Fitting an antibody to YoeB

How can an antibody cover an oily patch that is mixed with charged side chains? That is the problem posed by a mostly helical face of the putative mRNA interferase YoeB from Bacteroidota, where leucines and phenylalanines lie among lysines and glutamates. Burying nonpolar surface is generally favorable, but a charge stripped of water needs another partner.

Target sequence: MYNIDFTSYALEDLAKLKKSEPKAFKKVTKLIEELRTHPEMGTGHPKPLGSNRVGEWSRKITDKHRLIYTIDNEQIIVLVISAYGHYDDK

Starting antibody Fv: VH: EVQLVQSGAEVKKPGSSVKVSCKASGYTFTNHFISWVRQAPGQGLEWMGEINPDNGNTYYAQKFQGRVTITADESTSTAYMELSSLRSEDTAVYYCARDFDEIRLGFAYWGQGTLVTVSS VL: NFMLTQPHSVSESPGKTVTISCTRSSGSTINEFLQWYQQRPGSAPTTVIYRASIRPSGVPDRFSGSIDSSSNSASLTISGLKTEDEADYYCQSFDFSKLSHVFGGGTKLTVL

In silico complex, binder last:
Amino acid sequence: MYNIDFTSYALEDLAKLKKSEPKAFKKVTKLIEELRTHPEMGTGHPKPLGSNRVGEWSRKITDKHRLIYTIDNEQIIVLVISAYGHYDDK
Amino acid sequence: EVQLVQSGAEVKKPGSSVKVSCKASGYTFTNHFISWVRQAPGQGLEWMGEINPDNGNTYYAQKFQGRVTITADESTSTAYMELSSLRSEDTAVYYCARDFDEIRLGFAYWGQGTLVTVSS
Amino acid sequence: NFMLTQPHSVSESPGKTVTISCTRSSGSTINEFLQWYQQRPGSAPTTVIYRASIRPSGVPDRFSGSIDSSSNSASLTISGLKTEDEADYYCQSFDFSKLSHVFGGGTKLTVL
């Protein structure tokens, strides 16, 4: 099982979802729970990112929001980087 | 000057319900979650559930699902917790608590507590 | 839910330093979604640390909090102990899989 860590950005993003978008918040908590056992597969169309985000993974929360994370298979850790907005948005 | 002022102590019979109020002041009521936390005599703190007063969305601890109802009245800046089918083990002090400005996953301010005693 | 395990009690003399631990169970890593509450006898809890290490306004700087990832635990450290620090102390975090807050079992601090 993977240990799940969060950046400060991810914590702030989750707080925004919990306050303003409860359906998205419920979805992202299910995605995070899946990361504990299968970070590379499952719901939300997990995929590795390319270009300037190589090493990061994405899962769909909603049309507007993506869960962005990294996987360290040596330490068995998943780092959640962000959970609000889309990675193509600046 | 954030204040959470709760209703007074209650004595209830088994099988009845109790509704405890928590009147908030000193901040914009709809900007913060209100949680309910109880403490049986000599025991630790136990989270029961919470509400976002802005949209009415609630979260409940599994142990209390089906017995607890948390509501909020924006016009009076008051949150309520109703616990039904009371048993003697529900005897406890019930606290309301408000979340933090920066995060929604902890409690910044606490009410004074309301003792609910369930006895025959 | 995951569990937060605290020692049942700790004691120490006035002027000394005490550390209260809070260890998170299961395969998830302890994180900065962690608070500490002080509850004096007969009183409501008050928040002494939030987000693992930040003191709310009005809390003395002799209260500090930290996380140790290697032991999967958080610590509340109280230096320069005073008799008014005698209280119960609870840690609390959030369980994303259950959408719920979790309290530790509490630690009774006795100042001898």

HC and LC mark the antibody's heavy and light chains, each numbered sequentially, and the CDRs are their binding loops. Every structure, gain, loss and unchanged outcome here is computed rather than measured. Each trial modifies the current lead, initially the starting design, and is compared with it.

Trial 1. What does HC Asn31→Tyr do in CDR-H1, where the asparagine only grazes target Lys19?

Result: The variant ranks lower and is set aside. The model cannot place it reliably on the target, so the cause is unclear.

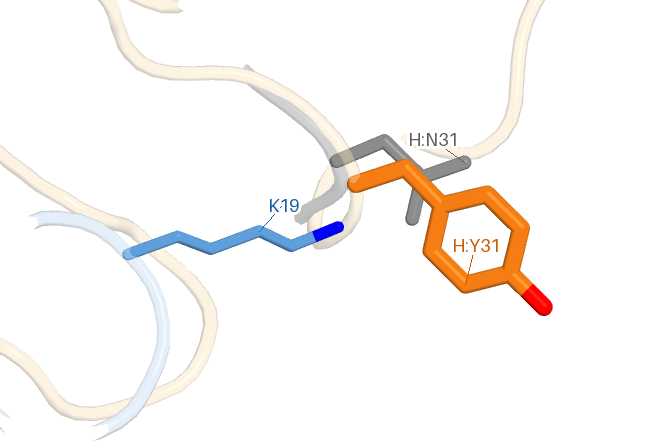
HC Asn31→Tyr beside target Lys19, with the old side chain gray, the new one orange and the target blue. Throughout, dashed lines are the polar contacts of just the one model drawn; the discussion ignores those that don't recur across predictions.

Trial 2. LC Phe33 in CDR-L1 rests on target Leu11, and LC Leu99 in CDR-L3 on target Phe25 and Thr29. How does LC Phe33→Trp + LC Leu99→Arg fare?

Result: A predicted loss, with no dependable structure. The larger ring may crowd its neighbors, or arginine's charge may suit a largely nonpolar spot poorly.

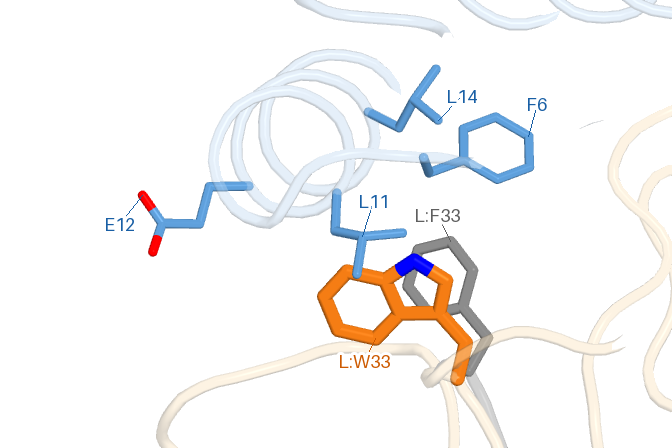
LC Phe33→Trp, overlaid on the earlier pose, with target Phe6, Leu11, Glu12 and Leu14.

Trial 3. What follows from HC Phe33→Leu, which replaces a CDR-H1 ring lying against target Lys18 and Lys19?

Result: This design is less likely to bind, by the model, and its placement is uncertain. A flat ring may support the lysines' long carbon chains better than leucine does.

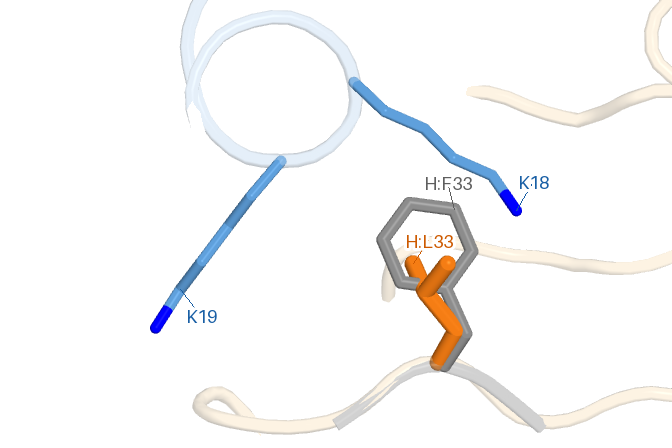
HC Phe33→Leu, overlaid on the earlier pose, with target Lys18 and Lys19.

Trial 4. LC Arg51 in CDR-L2 brushes target Ser8 and Glu12, while LC Phe94 in CDR-L3 meets target Phe25. What happens with LC Arg51→Gln + LC Phe94→Val?

Result: The modelled interaction gets weaker, so the starting design remains the current lead. The new contacts are unresolved. Losing an aromatic contact, or a positive charge near a glutamate, could be responsible.

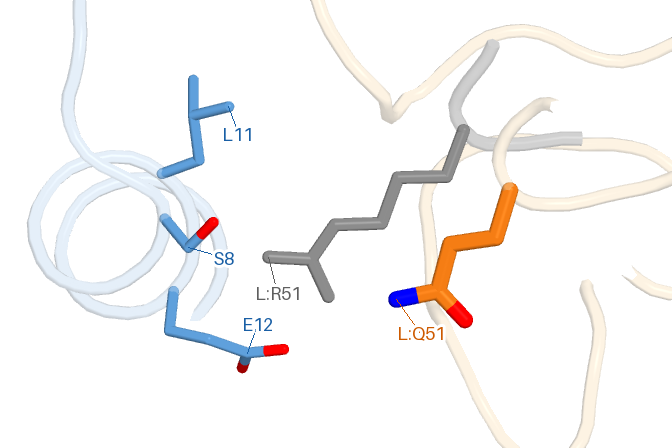
LC Arg51→Gln with target Ser8, Leu11 and Glu12.

Trial 5. What about LC Phe94→Tyr, adding a hydroxyl to the ring that touches target Phe25?

Result: A large predicted gain makes this the current lead. The tyrosine keeps the contact with target Phe25 and also lies against target Lys18. A ring with a polar tip plausibly suits this boundary between oily and charged groups, although no hydrogen bond from it is identified.

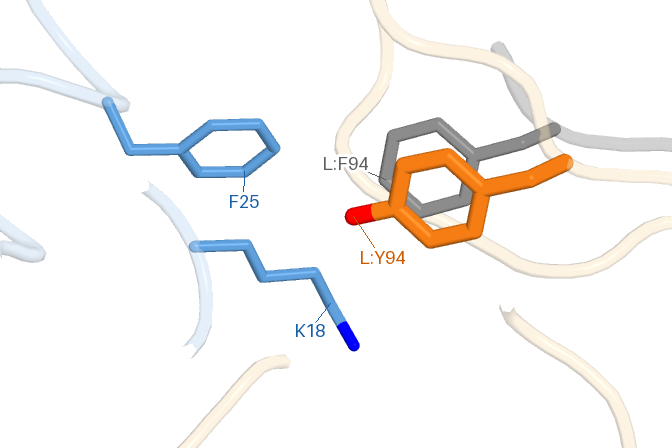
LC Phe94→Tyr with target Lys18 and Phe25.

Trial 6. LC Asn31 in CDR-L1 touches target Leu11, and LC Tyr94 spans target Lys18 and Phe25. Where does LC Asn31→Asp + LC Tyr94→Gln rank?

Result: Far lower, with no trustworthy placement. Glutamine is polar but lacks the ring, which is a likely cost. The new charge beside a leucine may also contribute.

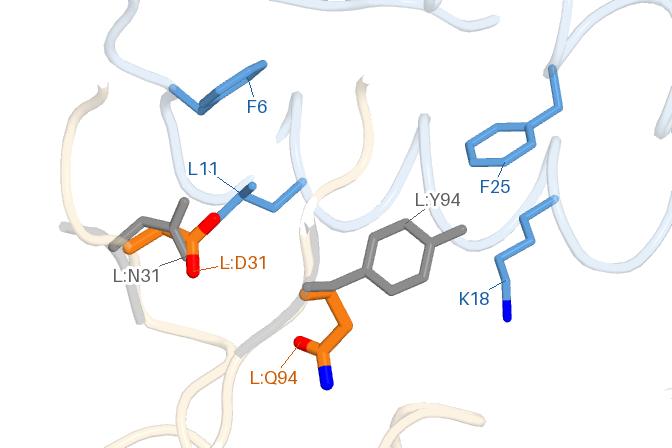
LC Asn31→Asp + LC Tyr94→Gln, overlaid on the earlier pose, with target Phe6, Leu11, Lys18 and Phe25.

Trial 7. In CDR-L1, LC Thr29 touches target Asp5, while LC Glu32 hydrogen-bonds to target Ser8 and touches Leu11. What does LC Thr29→Arg + LC Glu32→Tyr bring?

Result: A predicted loss. Arginine lies along target Asn3, Ile4 and Asp5, forming a backbone-to-backbone hydrogen bond with Ile4, but tyrosine only skims target Ser8. The added strand contacts may not repay the loss of the glutamate's contacts or the cost of fitting two bulkier residues.

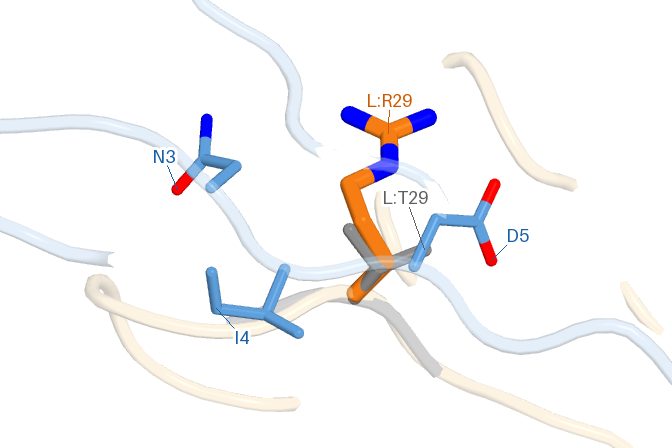
LC Thr29→Arg with target Asn3, Ile4 and Asp5.

Trial 8. In the current lead, LC Arg51 forms a salt bridge with target Glu12, and LC Tyr94 contacts target Lys18 and Phe25. How does LC Arg51→His + LC Tyr94→Leu compare?

Result: The modelled interaction gets much weaker, and no reliable arrangement emerges. Histidine, shorter and mostly neutral, probably cannot keep the salt bridge, and leucine has neither ring nor hydroxyl. Their effects cannot be separated.

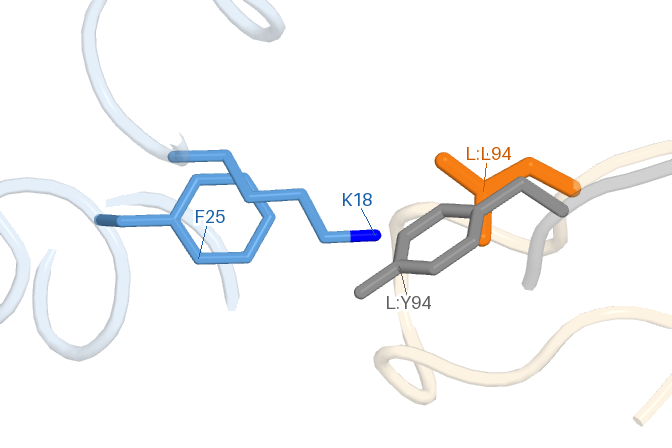
LC Tyr94→Leu with target Lys18 and Phe25.

Trial 9. HC Asn57 in CDR-H2 touches target Pro22, while HC Arg104 in CDR-H3 has no persistent contact in the current lead. What comes of HC Asn57→Tyr + HC Arg104→Asp?

Result: The pair ranks higher, and both replacements are carried forward. Tyrosine covers target Pro22 and Lys26 and hydrogen-bonds to that lysine, which LC Leu99 now also touches. Aspartate finds no lasting partner, though its charge may suit this lysine-rich face. Either replacement could account for the predicted gain.

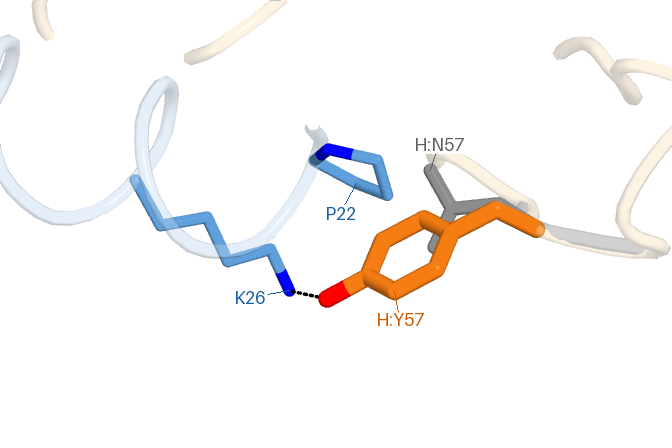
HC Asn57→Tyr with target Pro22 and Lys26.

Trial 10. What is the effect of LC Phe96→Ile in CDR-L3, where the ring sits among target Leu11, Leu14 and Phe25?

Result: The ranking hardly moves, and phenylalanine stays. Isoleucine contacts target Phe6 and Thr29 instead, suggesting that a nonpolar side chain can occupy this patch in more than one way.

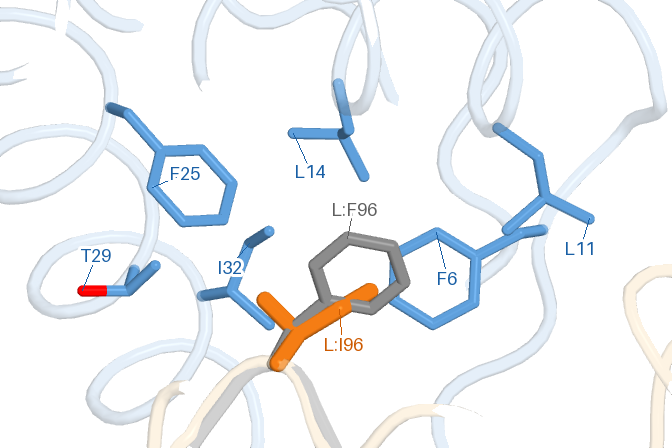
LC Phe96→Ile with target Phe6, Leu11, Leu14, Phe25, Thr29 and Ile32.

Trial 11. Next along the loop, LC Ser97 rests against target Glu33. What does LC Ser97→Gly do?

Result: Predicted binding is essentially unchanged, and serine is retained. Glycine scarcely reaches the glutamate, so that contact probably contributes little.

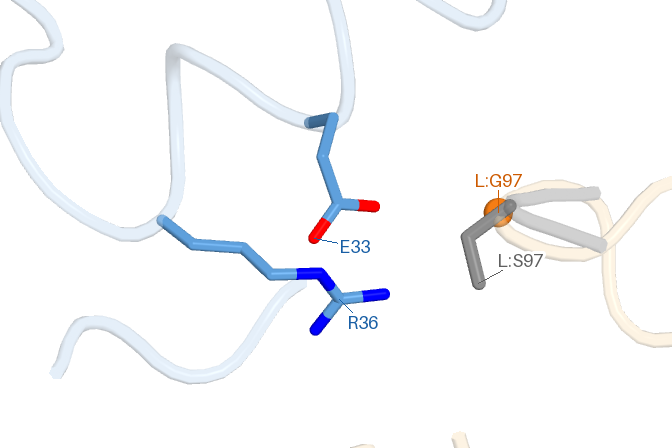
LC Ser97→Gly with target Glu33 and Arg36.

Trial 12. HC Phe33 lies against target Lys18 and Lys19, and LC Glu32 hydrogen-bonds to target Ser8. How does HC Phe33→Tyr + LC Glu32→Pro fare?

Result: It ranks about level and is not adopted. Tyrosine touches target Lys18 and hydrogen-bonds to its backbone, while proline makes no lasting contact. Target Lys19 gains a salt bridge with HC Asp99, a hydrogen bond with the HC Phe100 backbone and contact with HC Ile103. Meanwhile, HC Asn52 and HC Tyr57 lose their hydrogen bonds to the target, and HC Tyr59 leaves target Lys18. These shifts may roughly cancel.

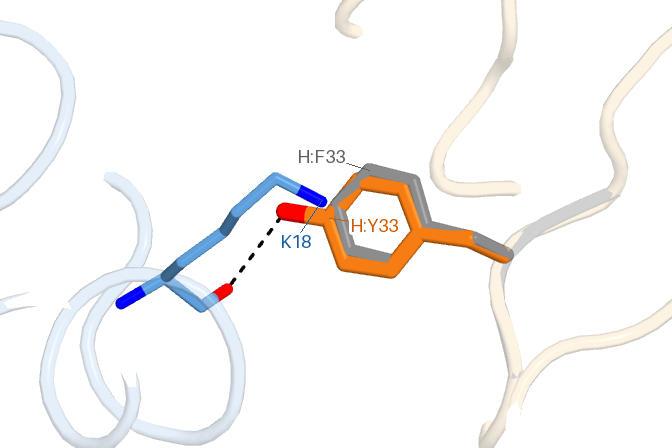
HC Phe33→Tyr with target Lys18, the earlier binder overlaid on the new pose.

Trial 13. HC Tyr59 in CDR-H2 contacts target Lys18 and Phe25, and HC Leu105 in CDR-H3 contacts target Ala15 and Lys18. What happens with HC Tyr59→Val + HC Leu105→Tyr?

Result: Binding becomes less likely, by the model. The new tyrosine touches target Ala15 and hydrogen-bonds to the target backbone at Leu11 and Ala15, but valine holds no contact. Target Lys26 also loses its hydrogen bond with HC Tyr57 and its contact with LC Leu99. The losses apparently outweigh the new bonds.

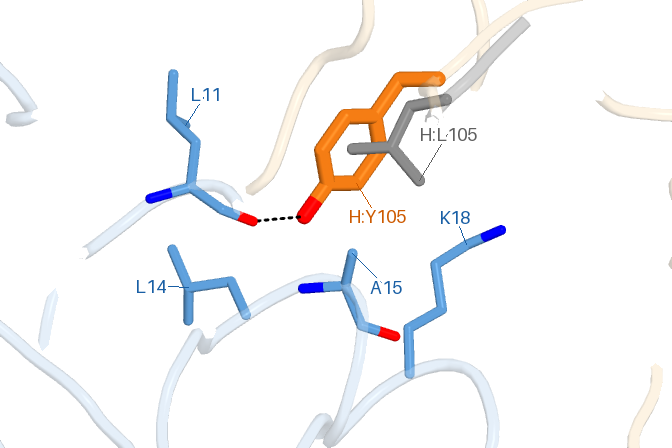
HC Leu105→Tyr with target Leu11, Leu14, Ala15 and Lys18.

Trial 14. What does LC Phe33→Ile do, exchanging the ring on target Leu11 for a branched side chain?

Result: The modelled interaction gets stronger, and this becomes the current lead. Isoleucine touches the same leucine, so the contacts alone do not explain the change. A smaller residue may fit more easily.

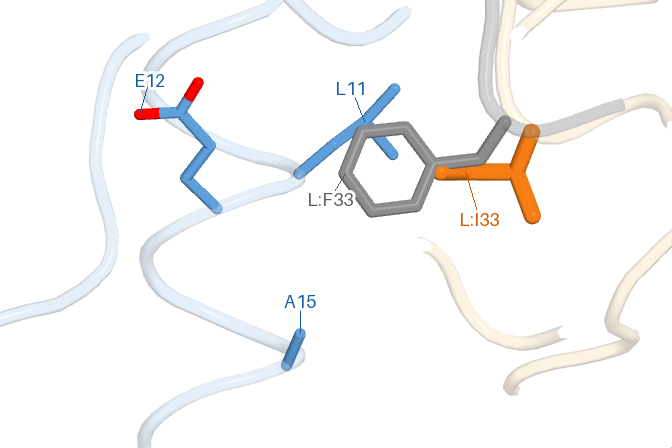
LC Phe33→Ile with target Leu11, Glu12 and Ala15.

Trial 15. HC Tyr59 now hydrogen-bonds to the backbone of target Lys18 while lying against that residue and target Phe25. HC Ile103 in CDR-H3 just reaches target Ala15. Where does HC Tyr59→Thr + HC Ile103→Met rank?

Result: Lower than the current lead. Methionine settles against target Ala15, but threonine has no stable contact. HC Tyr57 disengages from target Lys26, and HC Asn55 loses its hydrogen bond to the target Lys19 backbone. As in trial 13, removing HC Tyr59 is a plausible cause, though neither trial isolates it.

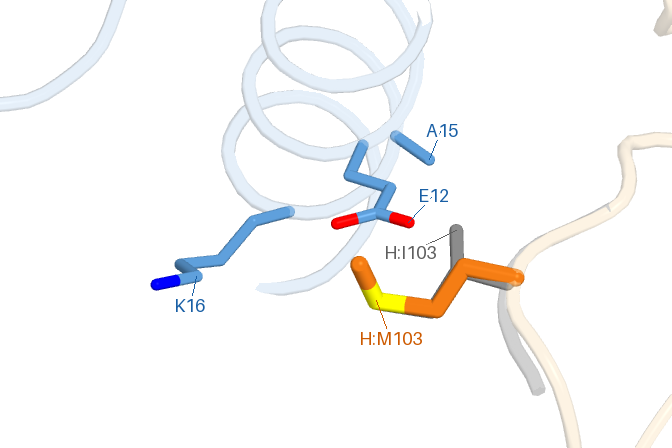
HC Ile103→Met with target Glu12, Ala15 and Lys16.

Trial 16. What follows from LC Ile33→Ser, putting a small polar residue where isoleucine meets target Leu11?

Result: There is no appreciable predicted change, and isoleucine stays. Serine still touches the leucine, which suggests that modest size matters more here than oiliness.

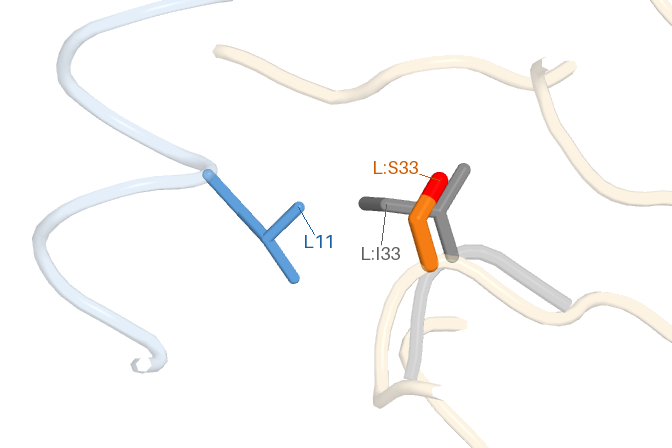
LC Ile33→Ser with target Leu11.

The best design overall comes from trial 14 and ranks far higher than the start. It carries HC Asn57→Tyr + HC Arg104→Asp + LC Phe33→Ile + LC Phe94→Tyr, and its interface is predicted with confidence.

Final sequence: VH: EVQLVQSGAEVKKPGSSVKVSCKASGYTFTNHFISWVRQAPGQGLEWMGEINPDNGYTYYAQKFQGRVTITADESTSTAYMELSSLRSEDTAVYYCARDFDEIDLGFAYWGQGTLVTVSS VL: NFMLTQPHSVSESPGKTVTISCTRSSGSTINEILQWYQQRPGSAPTTVIYRASIRPSGVPDRFSGSIDSSSNSASLTISGLKTEDEADYYCQSYDFSKLSHVFGGGTKLTVL

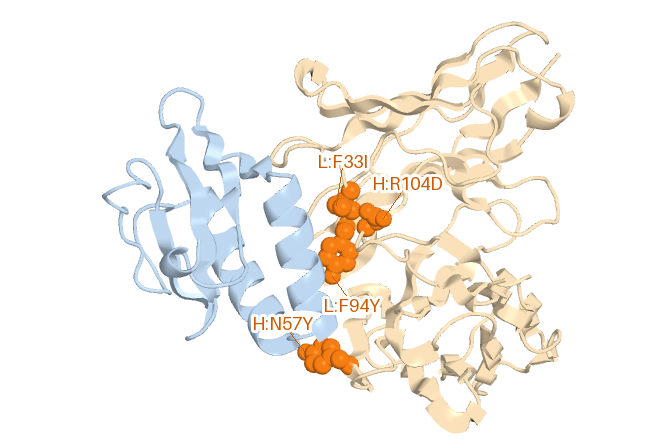
The final complex, with the target pale blue, the binder pale orange and side chains that differ from the start as orange spheres.

The predictions favor aromatic side chains around target Lys18, Lys19 and Phe25. The clearest cases are tyrosine at LC position 94 and a ring at HC position 33. Paired replacements also support keeping HC Tyr59, and using HC Tyr57 against target Pro22 and Lys26 together with HC Asp104. Beside target Leu11, LC position 33 does best with a compact residue such as isoleucine or serine. LC position 96 accepts phenylalanine or isoleucine on the nonpolar patch, and LC position 97 accepts serine or glycine. The final model also pairs HC Glu50 with target Lys18 and LC Arg51 with target Glu12, though neither salt bridge is tested alone.

The predictions argue against stripping the rings from HC position 33, HC position 59 or LC position 94, and against tyrosine at HC position 31. Tryptophan at LC position 33 combined with arginine at LC position 99 is also disfavored. Added contacts elsewhere appear to be a poor trade when they come at the expense of the aromatic cover over target Lys18 and Phe25.